The target is a peptidase from Desulforhabdus amnigena.

Target sequence: MSTFWSRSIFATMQGTIWLYFTADVEHPVVELLESRLAGFFPCTVRLGEQIGLPKNAFVPSRGQYRASLVLQRLRELGPSGDFRLAIIGADLFEAGLNFVFGQADVLHRCAVISLKRLHMEYPGRPLTRGVFCHRVLTEAVHEIGHLAGLGHCPDPTCVMHFSNSLIDTDRKGPGFCKNCRSLFYKP

Starting binder sequence: MTQEEEEDREAMALVVEEQGLEEYVRRLRFSIRQYEREGGEEGRKAAEEYNRRNLKLYLEVLEEERRKQ

Backbone model:
């Protein structure tokens, strides 16, 4: 009963991913995603215009933006038939969680990731430019994987694995496991 | 017991300390719901196994840290 997965996912990814950045996102992050993201998907990557965040999504008592309201704004930008990914410096939350690394709106083909919590370090994992870039790429690939129709994967080394913490993100990395990868690359 | 398991437990304790116990548990529950929605019975079983292992490791780390104080 997973024949649907193989064919549908491959066809879905034959398009364009538009990247949108808020002003506080560093130029090296823009370069990273523009240059590396196409290596994970059979699609074109293009830069969209710089964006701001909707004021009504900000919750002052939290110091955070509600991801669903950010996504609601993002679906109004750019070509609705393509994937749209926003990268922001501000912190995100959503109902049921005190924070999220990102969130996807599969129906409207848009997603958002936050860089805010990717700067943390712990013993055995000092924050280097390489570690930070690896985290950014991992979260970006994860959310676009959702837009392509993938759910979460129980394999903790697969990019589609749900990150309960930053350790999970570091453990999984941006690569798809063989099962998930096969869903993209079947001819 | 293994070096890898010890490293995982140390890292988990520090990240959970930063996030807090309630948030870590909340995220584990969220992940179960995600696997159930997306994987049916197989997804639910996978989520239960994953979360059981992580909860066990978390509780062991908390007990170990309490002994150090």
């Amino acid at each position: 009963m997973s024949t649907f997965w193989s064919r549908s996912i491959f066809a879905t990814m034959q398009g364009t991913i538009w990247l949108y950045f808020t002003a506080d996102v560093e130029h090296p992050v823009v370069e990273l995603l523009e240059s590396r993201l196409a290596g994970f998907f059979p699609c074109t990557v293009r830069l969209g215009e710089q964006i701001g965040l909707p004021k009504n999504a900000f919750v002052p008592s939290r110091g955070q933006y509600r991801a669903s309201l950010v996504l609601q704004r993002l679906r109004e930008l750019g070509p609705s038939g393509d994937f749209r990914l926003a990268i922001i410096g501000a912190d995100l939350f959503e109902a049921g969680l005190n924070f999220v690394f990102g969130q996807a709106d599969v129906l409207h083909r848009c997603a958002v990731i936050s860089l805010k919590r990717l700067h943390m370090e712990y013993p055995g994992r000092p924050l280097t430019r390489g570690v930070f870039c690896h985290r950014v790429l991992t979260e970006a690939v994860h959310e676009i994987g959702h837009l392509a129709g993938l759910g979460h994967c129980p394999d903790p080394t697969c990019v589609m694995h749900f990150s309960n913490s930053l350790i999970d993100t570091d453990r999984k990395g941006p690569g798809f496991c063989k099962n998930c990868r096969s869903l993209f690359y079947k001819p | 017991m293994t070096q890898e398991e010890e490293e995982d437990r140390e890292a988990m304790a520090l990240v959970v300390e930063e996030q807090g116990l309630e948030e870590y548990v909340r995220r584990l529950r969220f992940s179960i719901r995600q696997y159930e929605r997306e994987g049916g019975e197989e997804g639910r079983k996978a989520a239960e196994e994953y979360n059981r292992r992580n909860l066990k490791l978390y509780l062991e780390v908390l007990e170990e840290e309490r002994r150090k104080q």

All structures and outcomes described here are computed predictions, and none has been measured in an experiment.

The first round makes the change Y50F in helix 3 of the binder, where Y50 rests against the target's H161 and forms a hydrogen bond with it. If the binder undergoes this change, its complex is predicted to form less readily than that of the starting design, which remains the reference, the best design so far. The variant has no reliable bound position. Phenylalanine keeps the ring but lacks the hydroxyl, so the missing hydrogen bond is the likely cause.

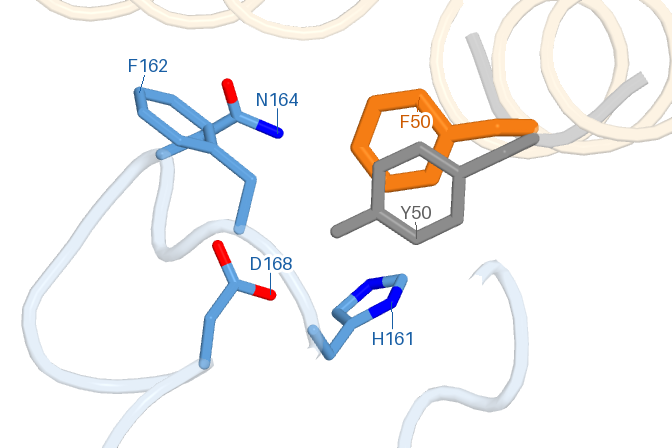
Y50F overlaid on the earlier pose near target H161 and D168, with the old side chain in gray, the new one in orange and target residues in blue. Each close-up shows one of several predicted models, with close polar atoms joined by dashes; the text goes by what most predictions agree on, which may be fewer bonds.

Round 2 tries L14A in helix 1, where the leucine lies against the target's P123. Due to this change, the predicted interaction is undermined, and the binder's placement becomes uncertain. Alanine is probably too short to cover the nonpolar surface that leucine reaches.

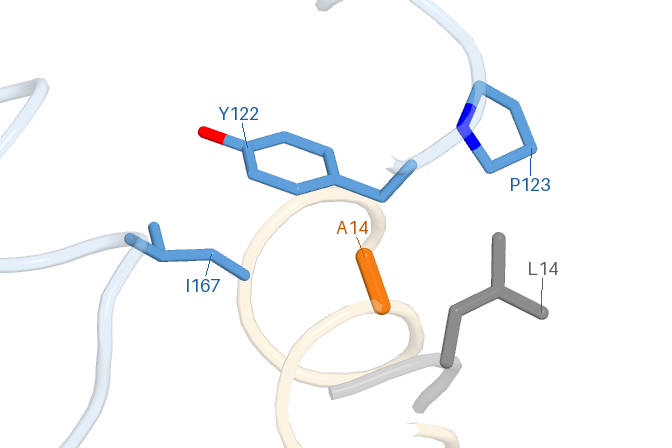
L14A overlaid on the earlier pose, beside target Y122, P123 and I167.

In round 3 the change is S31A, at a helix 2 serine that touches the target's F162. As long as it is included, the binder is expected to underperform the reference. No dependable complex emerges. Packing alone does not explain the loss, since alanine should suit an aromatic neighbor, although the serine hydroxyl may be useful near the target's polar N164.

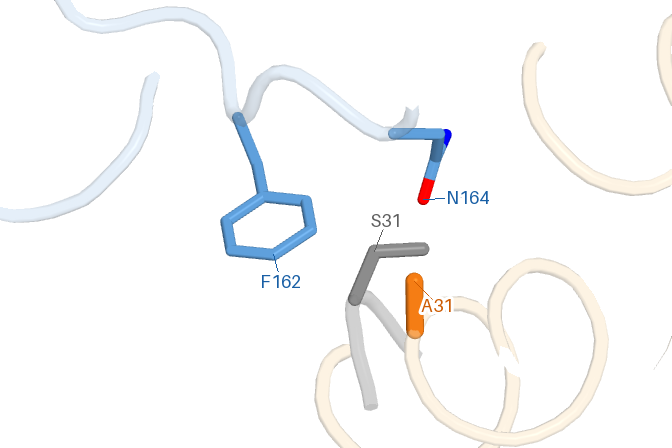
S31A on the earlier pose, with target F162 and N164.

Round 4 concerns L28I, at a helix 2 leucine that only grazes the target's N164. The change is predicted to hurt binding, and it leaves the docking unresolved. So faint a contact offers little explanation. Isoleucine branches next to the backbone and favors helices less than leucine does, so the cost may arise within the binder.

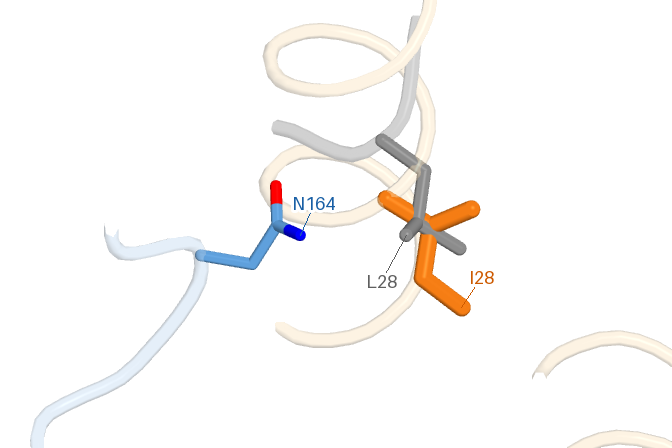
L28I superimposed on the earlier pose, next to target N164.

Round 5 introduces E38R toward the end of helix 2. The glutamate fits against the target's G151 and H152, hydrogen bonding to both the backbone and the side chain of H152. In the predictions, the variant performs worse than the reference and cannot be placed with confidence. Arginine is longer, has the opposite charge and donates hydrogen bonds where glutamate accepts them, so it probably cannot reproduce this hold on the target loop.

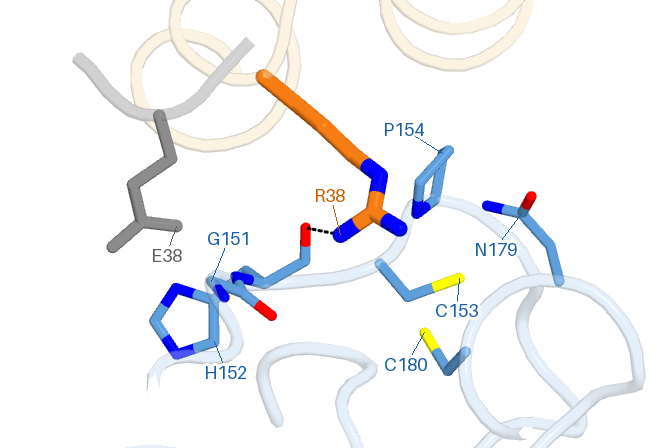
E38R with target G151, H152, C153 and P154.

Round 6 tests Q34E one helical turn away, where the glutamine also leans on the target's H152. As modelled, the mutant looks like a step backward, with no well-defined binding arrangement. The two side chains are nearly the same shape, which points to charge: another carboxylate close to the binder's own E38 may be unfavorable.

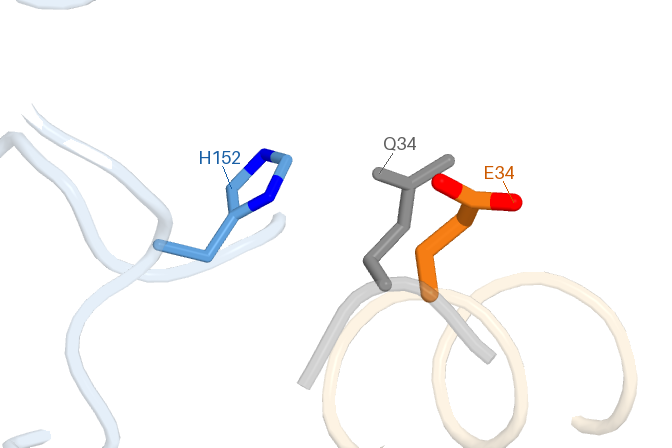
Q34E on the earlier pose, beside target H152.

Round 7 returns to the binder leucine that contacts the target's P123, this time with L14K. With lysine here, the complex is expected to form less readily, and its geometry is uncertain. Lysine has the reach that alanine lacks, but it ends in a charge. Together the two variants suggest that this position needs a sizable, mostly nonpolar side chain.

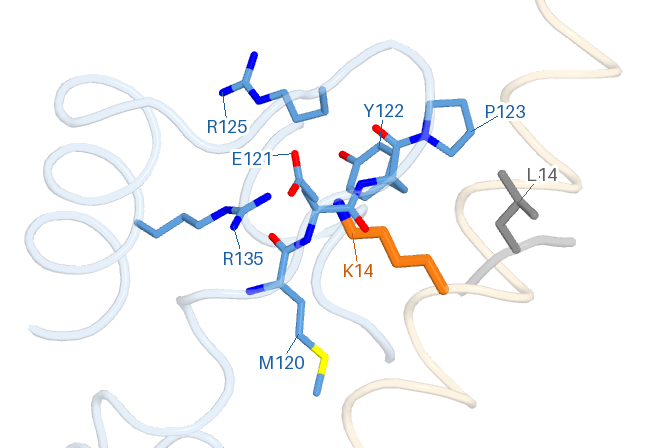
L14K overlaid on the earlier pose, among target M120, Y122, P123 and R125.

Round 8 makes R27L in helix 2. The arginine lies along the target's L97, F99 and N164 and hydrogen bonds to the backbone of F99, S163 and N164. The change weakens the computed interaction, and no trustworthy pose is found. Leucine could suit the hydrophobic neighbors, but its side chain cannot bond to the target backbone, a likely reason for the loss.

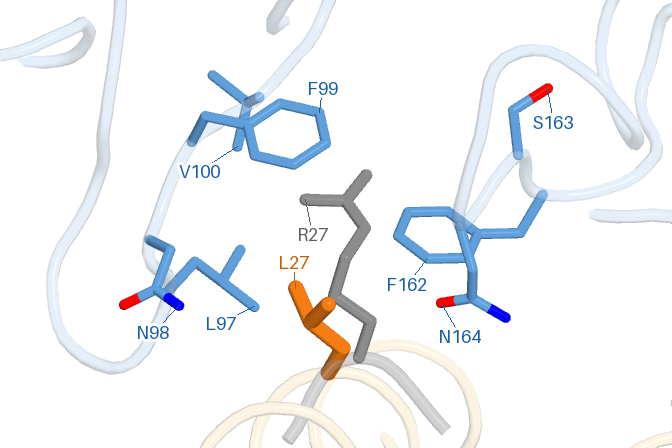
R27L with target L97, F99, S163 and N164.

Round 9 tries R27Y, replacing the same arginine with its packing and backbone bonds. While it carries this tyrosine, the binder is predicted to fall short of the reference, and its position on the target is again unsettled. Tyrosine can form hydrogen bonds, but its hydroxyl sits at the far end of a large rigid ring and may miss the available partners.

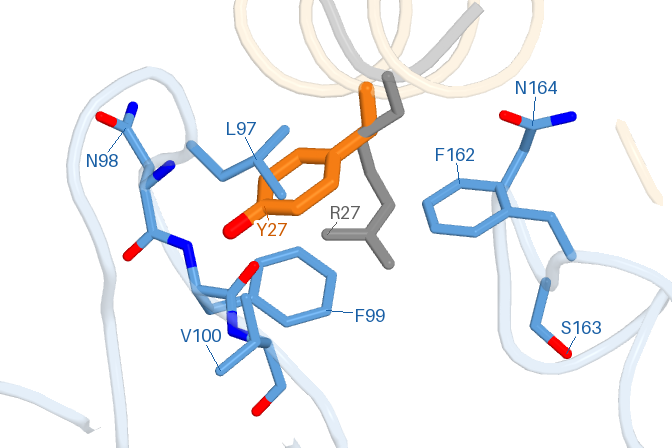
R27Y on the earlier pose, with target L97, N98, F99 and N164.

Round 10 turns to D8E in helix 1, where the aspartate forms a salt bridge with the target's R171. The change is predicted to help binding, and this variant replaces the starting design as the reference. The contacts do not explain the gain, because E8 now only brushes R171. Glutamate generally favors helices more than aspartate does, which might matter in this particular background.

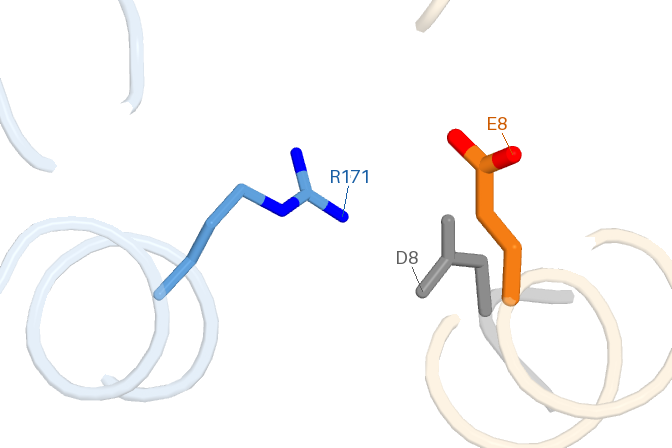
D8E opposite target R171.

Round 11 adds E10A, at a helix 1 glutamate with no consistent target contact. Against the target, the variant is computed to perform far better than the reference, and the change is carried forward. A10 nestles against the target's Y122 and P123. Elsewhere, the binder's E8 gains a salt bridge to target R171, and its N54 gains hydrogen bonds to target D168 and R171. Binder E18 and R26 lose their packing on target M120 and G96, respectively, and binder R27 loses its bond to the target's S163 backbone. A small nonpolar side chain probably lets helix 1 approach the tyrosine and proline rings, adjusting the fit of the whole binder. A position that touches nothing can thus still limit an interface.

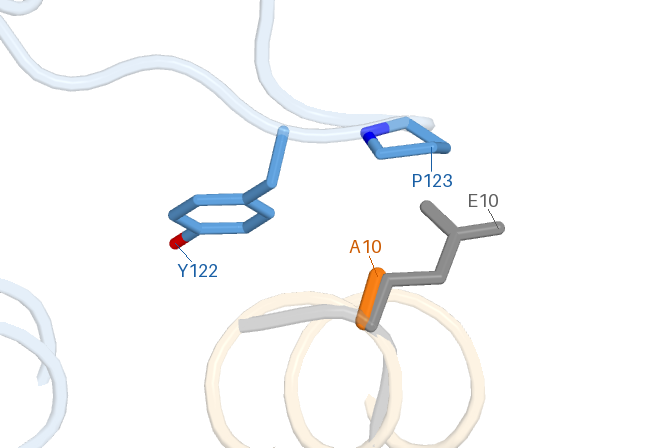
E10A beside target Y122 and P123, with the old binder laid onto the new pose.

Round 12 tests V15Y in helix 1, where the valine sits against the target's S165. In the prediction, this mutant looks like a large step backward and is set aside. The tyrosine reaches target F99 as well as S165, and some contacts appear elsewhere, including a hydrogen bond from binder Q19 to target N98. However, binder N54 loses its bonds to target D168 and R171. The bulky ring may shift the binder, gaining local contact at the expense of helix 3.

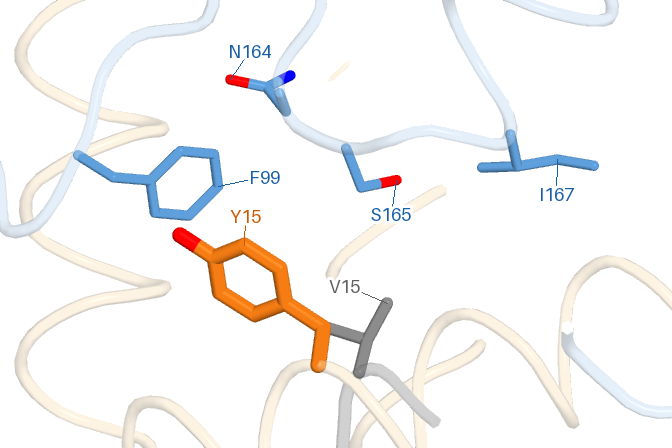
V15Y with target F99, N164, S165 and I167.

Round 13 makes R27H. In the current reference, the arginine contacts the target's L97 and F99 and bonds to the backbone of F99 and N164. If the binder takes this change, the complex is predicted to form more readily, so the variant becomes the reference. H27 fits against target L97, F99 and N164 and bonds to the backbone of N98 and N164, while binder R26 gains a hydrogen bond to target N98. Histidine seems to combine what this site needs: polar atoms, which leucine lacks, on a ring more compact than that of tyrosine.

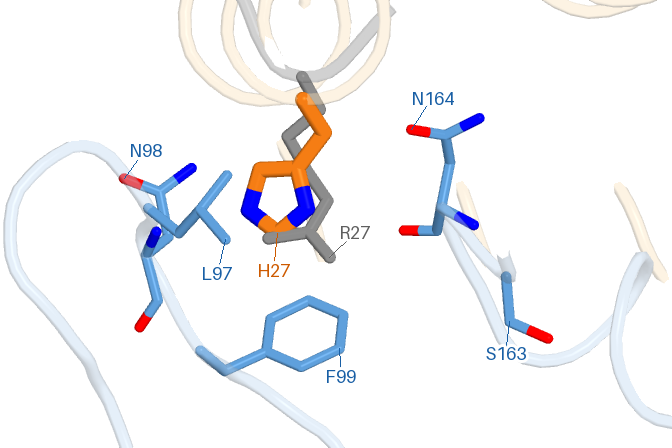
R27H among target L97, N98, F99 and N164.

Round 14 introduces R37F, at a helix 2 arginine that makes no lasting contact with the target. Owing to this change, the modelled interaction is severely undermined, and no credible bound arrangement remains. No direct contact accounts for this. Trading a charged, probably exposed residue for a hydrophobic ring may disturb the helix or encourage competing placements. The reference keeps R37.

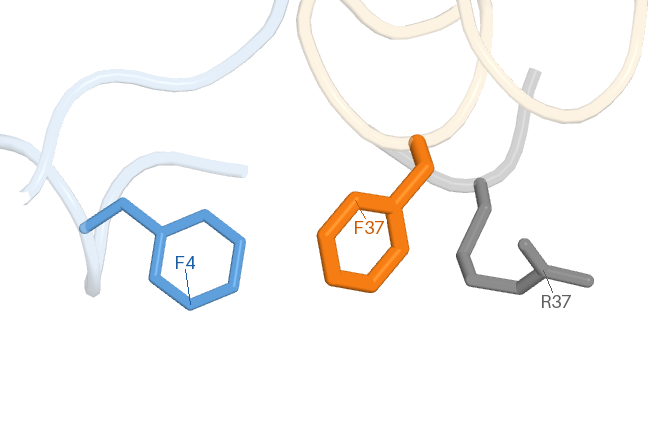
R37F overlaid on the earlier pose, with target F4.

Round 15 combines E7L, Q19M and G39H. In helix 1, E7 forms a salt bridge with the target's R125; in the following loop, Q19 touches the target's F99; and in helix 2, G39 has no stable partner. With all three included, the binder is expected to outbind the reference, and all three are carried forward. L7 lies against target Y122, G124 and R125, M19 covers target N98 and F99, and H39 bonds to the backbone of target H152. The bond from binder R26 to target N98 disappears. Broader packing and the new backbone bond plausibly outweigh the lost polar contacts, but no single change can be given the credit.

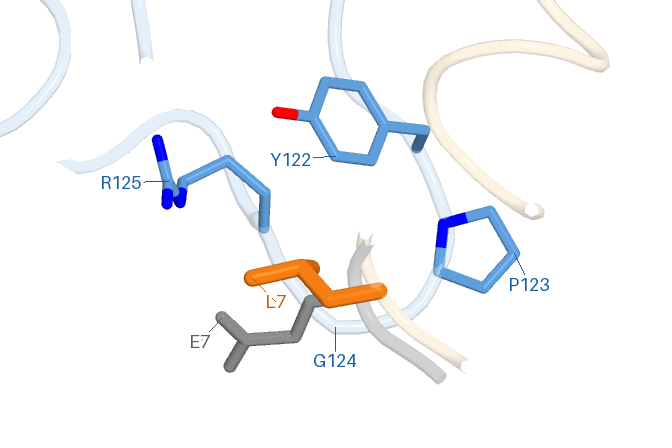
E7L with target Y122, P123, G124 and R125.

Round 16 considers L14Y, at a leucine that now rests on the target's M120. The change makes essentially no difference to predicted binding, so L14 stays. Tyrosine keeps that contact and also reaches target L166. Other contacts are exchanged: for example, binder V15 takes over from binder M12 against target I167. The gains and losses may cancel, and the result agrees with a preference here for a large, uncharged side chain.

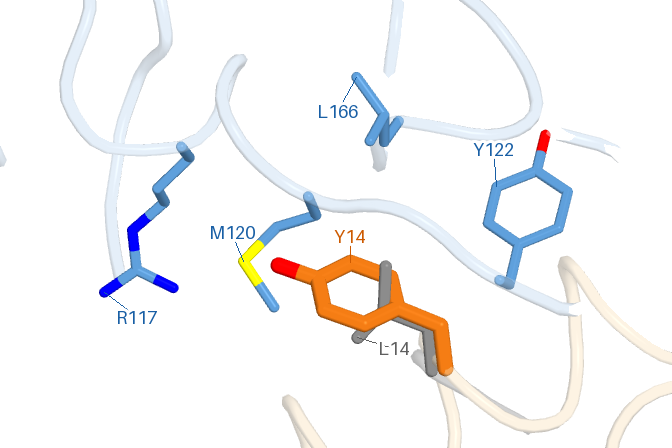
L14Y near target R117, M120, Y122 and L166.

Round 17 applies E8D, restoring the original residue where glutamate now forms a salt bridge with the target's R171. The variant's computed performance is on par with the reference, which retains E8. Aspartate preserves the salt bridge and also touches target I167. Either acid appears to serve in this setting, so the earlier advantage of glutamate probably depends on the surrounding sequence.

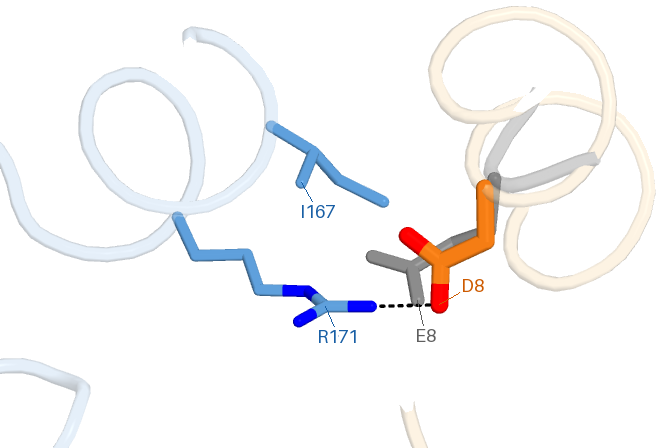
E8D beside target I167 and R171.

Round 18 tests E38K, at the glutamate that still sits against the target's G151 and H152 and hydrogen bonds to the latter. As predicted, this mutant looks like a major setback, and E38 is kept. Lysine scarcely reaches target G151 and makes no bonds to H152. Binder Y35 also loses its bond to the target's C153 backbone, although binder Q34 and H39 pick up packing on target H152 and P154. Since arginine fares poorly too, this loop probably calls for a hydrogen bond acceptor rather than a positive charge.

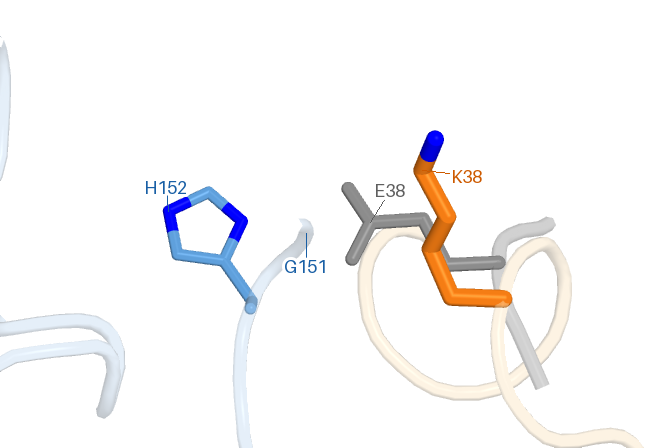
E38K with target G151 and H152.

The best design overall is the one from round 15, which carries E7L, D8E, E10A, Q19M, R27H and G39H. It has a confidently modelled interface and is predicted to bind far better than the starting design.

Final binder sequence: MTQEEELERAAMALVVEEMGLEEYVRHLRFSIRQYEREHGEEGRKAAEEYNRRNLKLYLEVLEEERRKQ

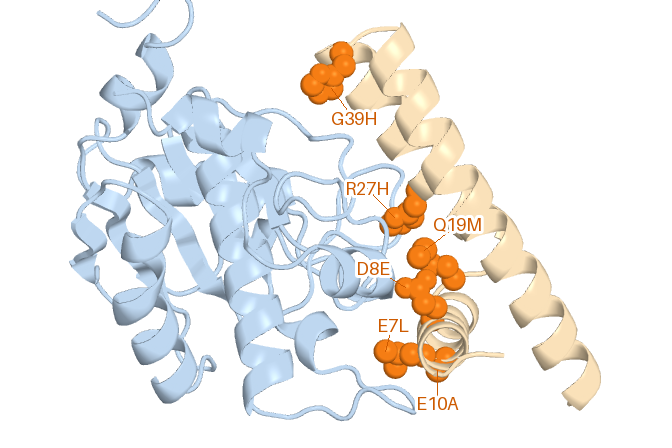
The whole final complex, with the target in pale blue, the binder in pale orange and the side chains that differ from the start as orange spheres.

Along helix 1, the predictions favor a largely nonpolar face toward the target loop from M120 to R125. This means a small residue such as alanine at binder position 10, leucine or tyrosine at 14, and the compact valine at 15 against target S165, with either acid at 8 to pair with target R171. Leucine at 7, methionine at 19 and histidine at 39 are favored as a group.

On helix 2, the favored design uses histidine at 27 to pack among target L97, F99 and N164 while bonding to the backbone of N98. Binder F30, S31 and Y35 surround target F162, with S31 also bonding to target N164, and glutamate at 38 holds target H152. On helix 3, the polar groups of binder Y50 and N54 bond to target D168 and R171.

The predictions disfavor a positive charge at binder position 38, alanine or lysine at 14, tyrosine at 15, leucine or tyrosine at 27, and removal of the hydroxyl at 31 or 50. They also argue against isoleucine at 28, glutamate at 34 and phenylalanine at 37, even though the residues being replaced touch the target little or not at all.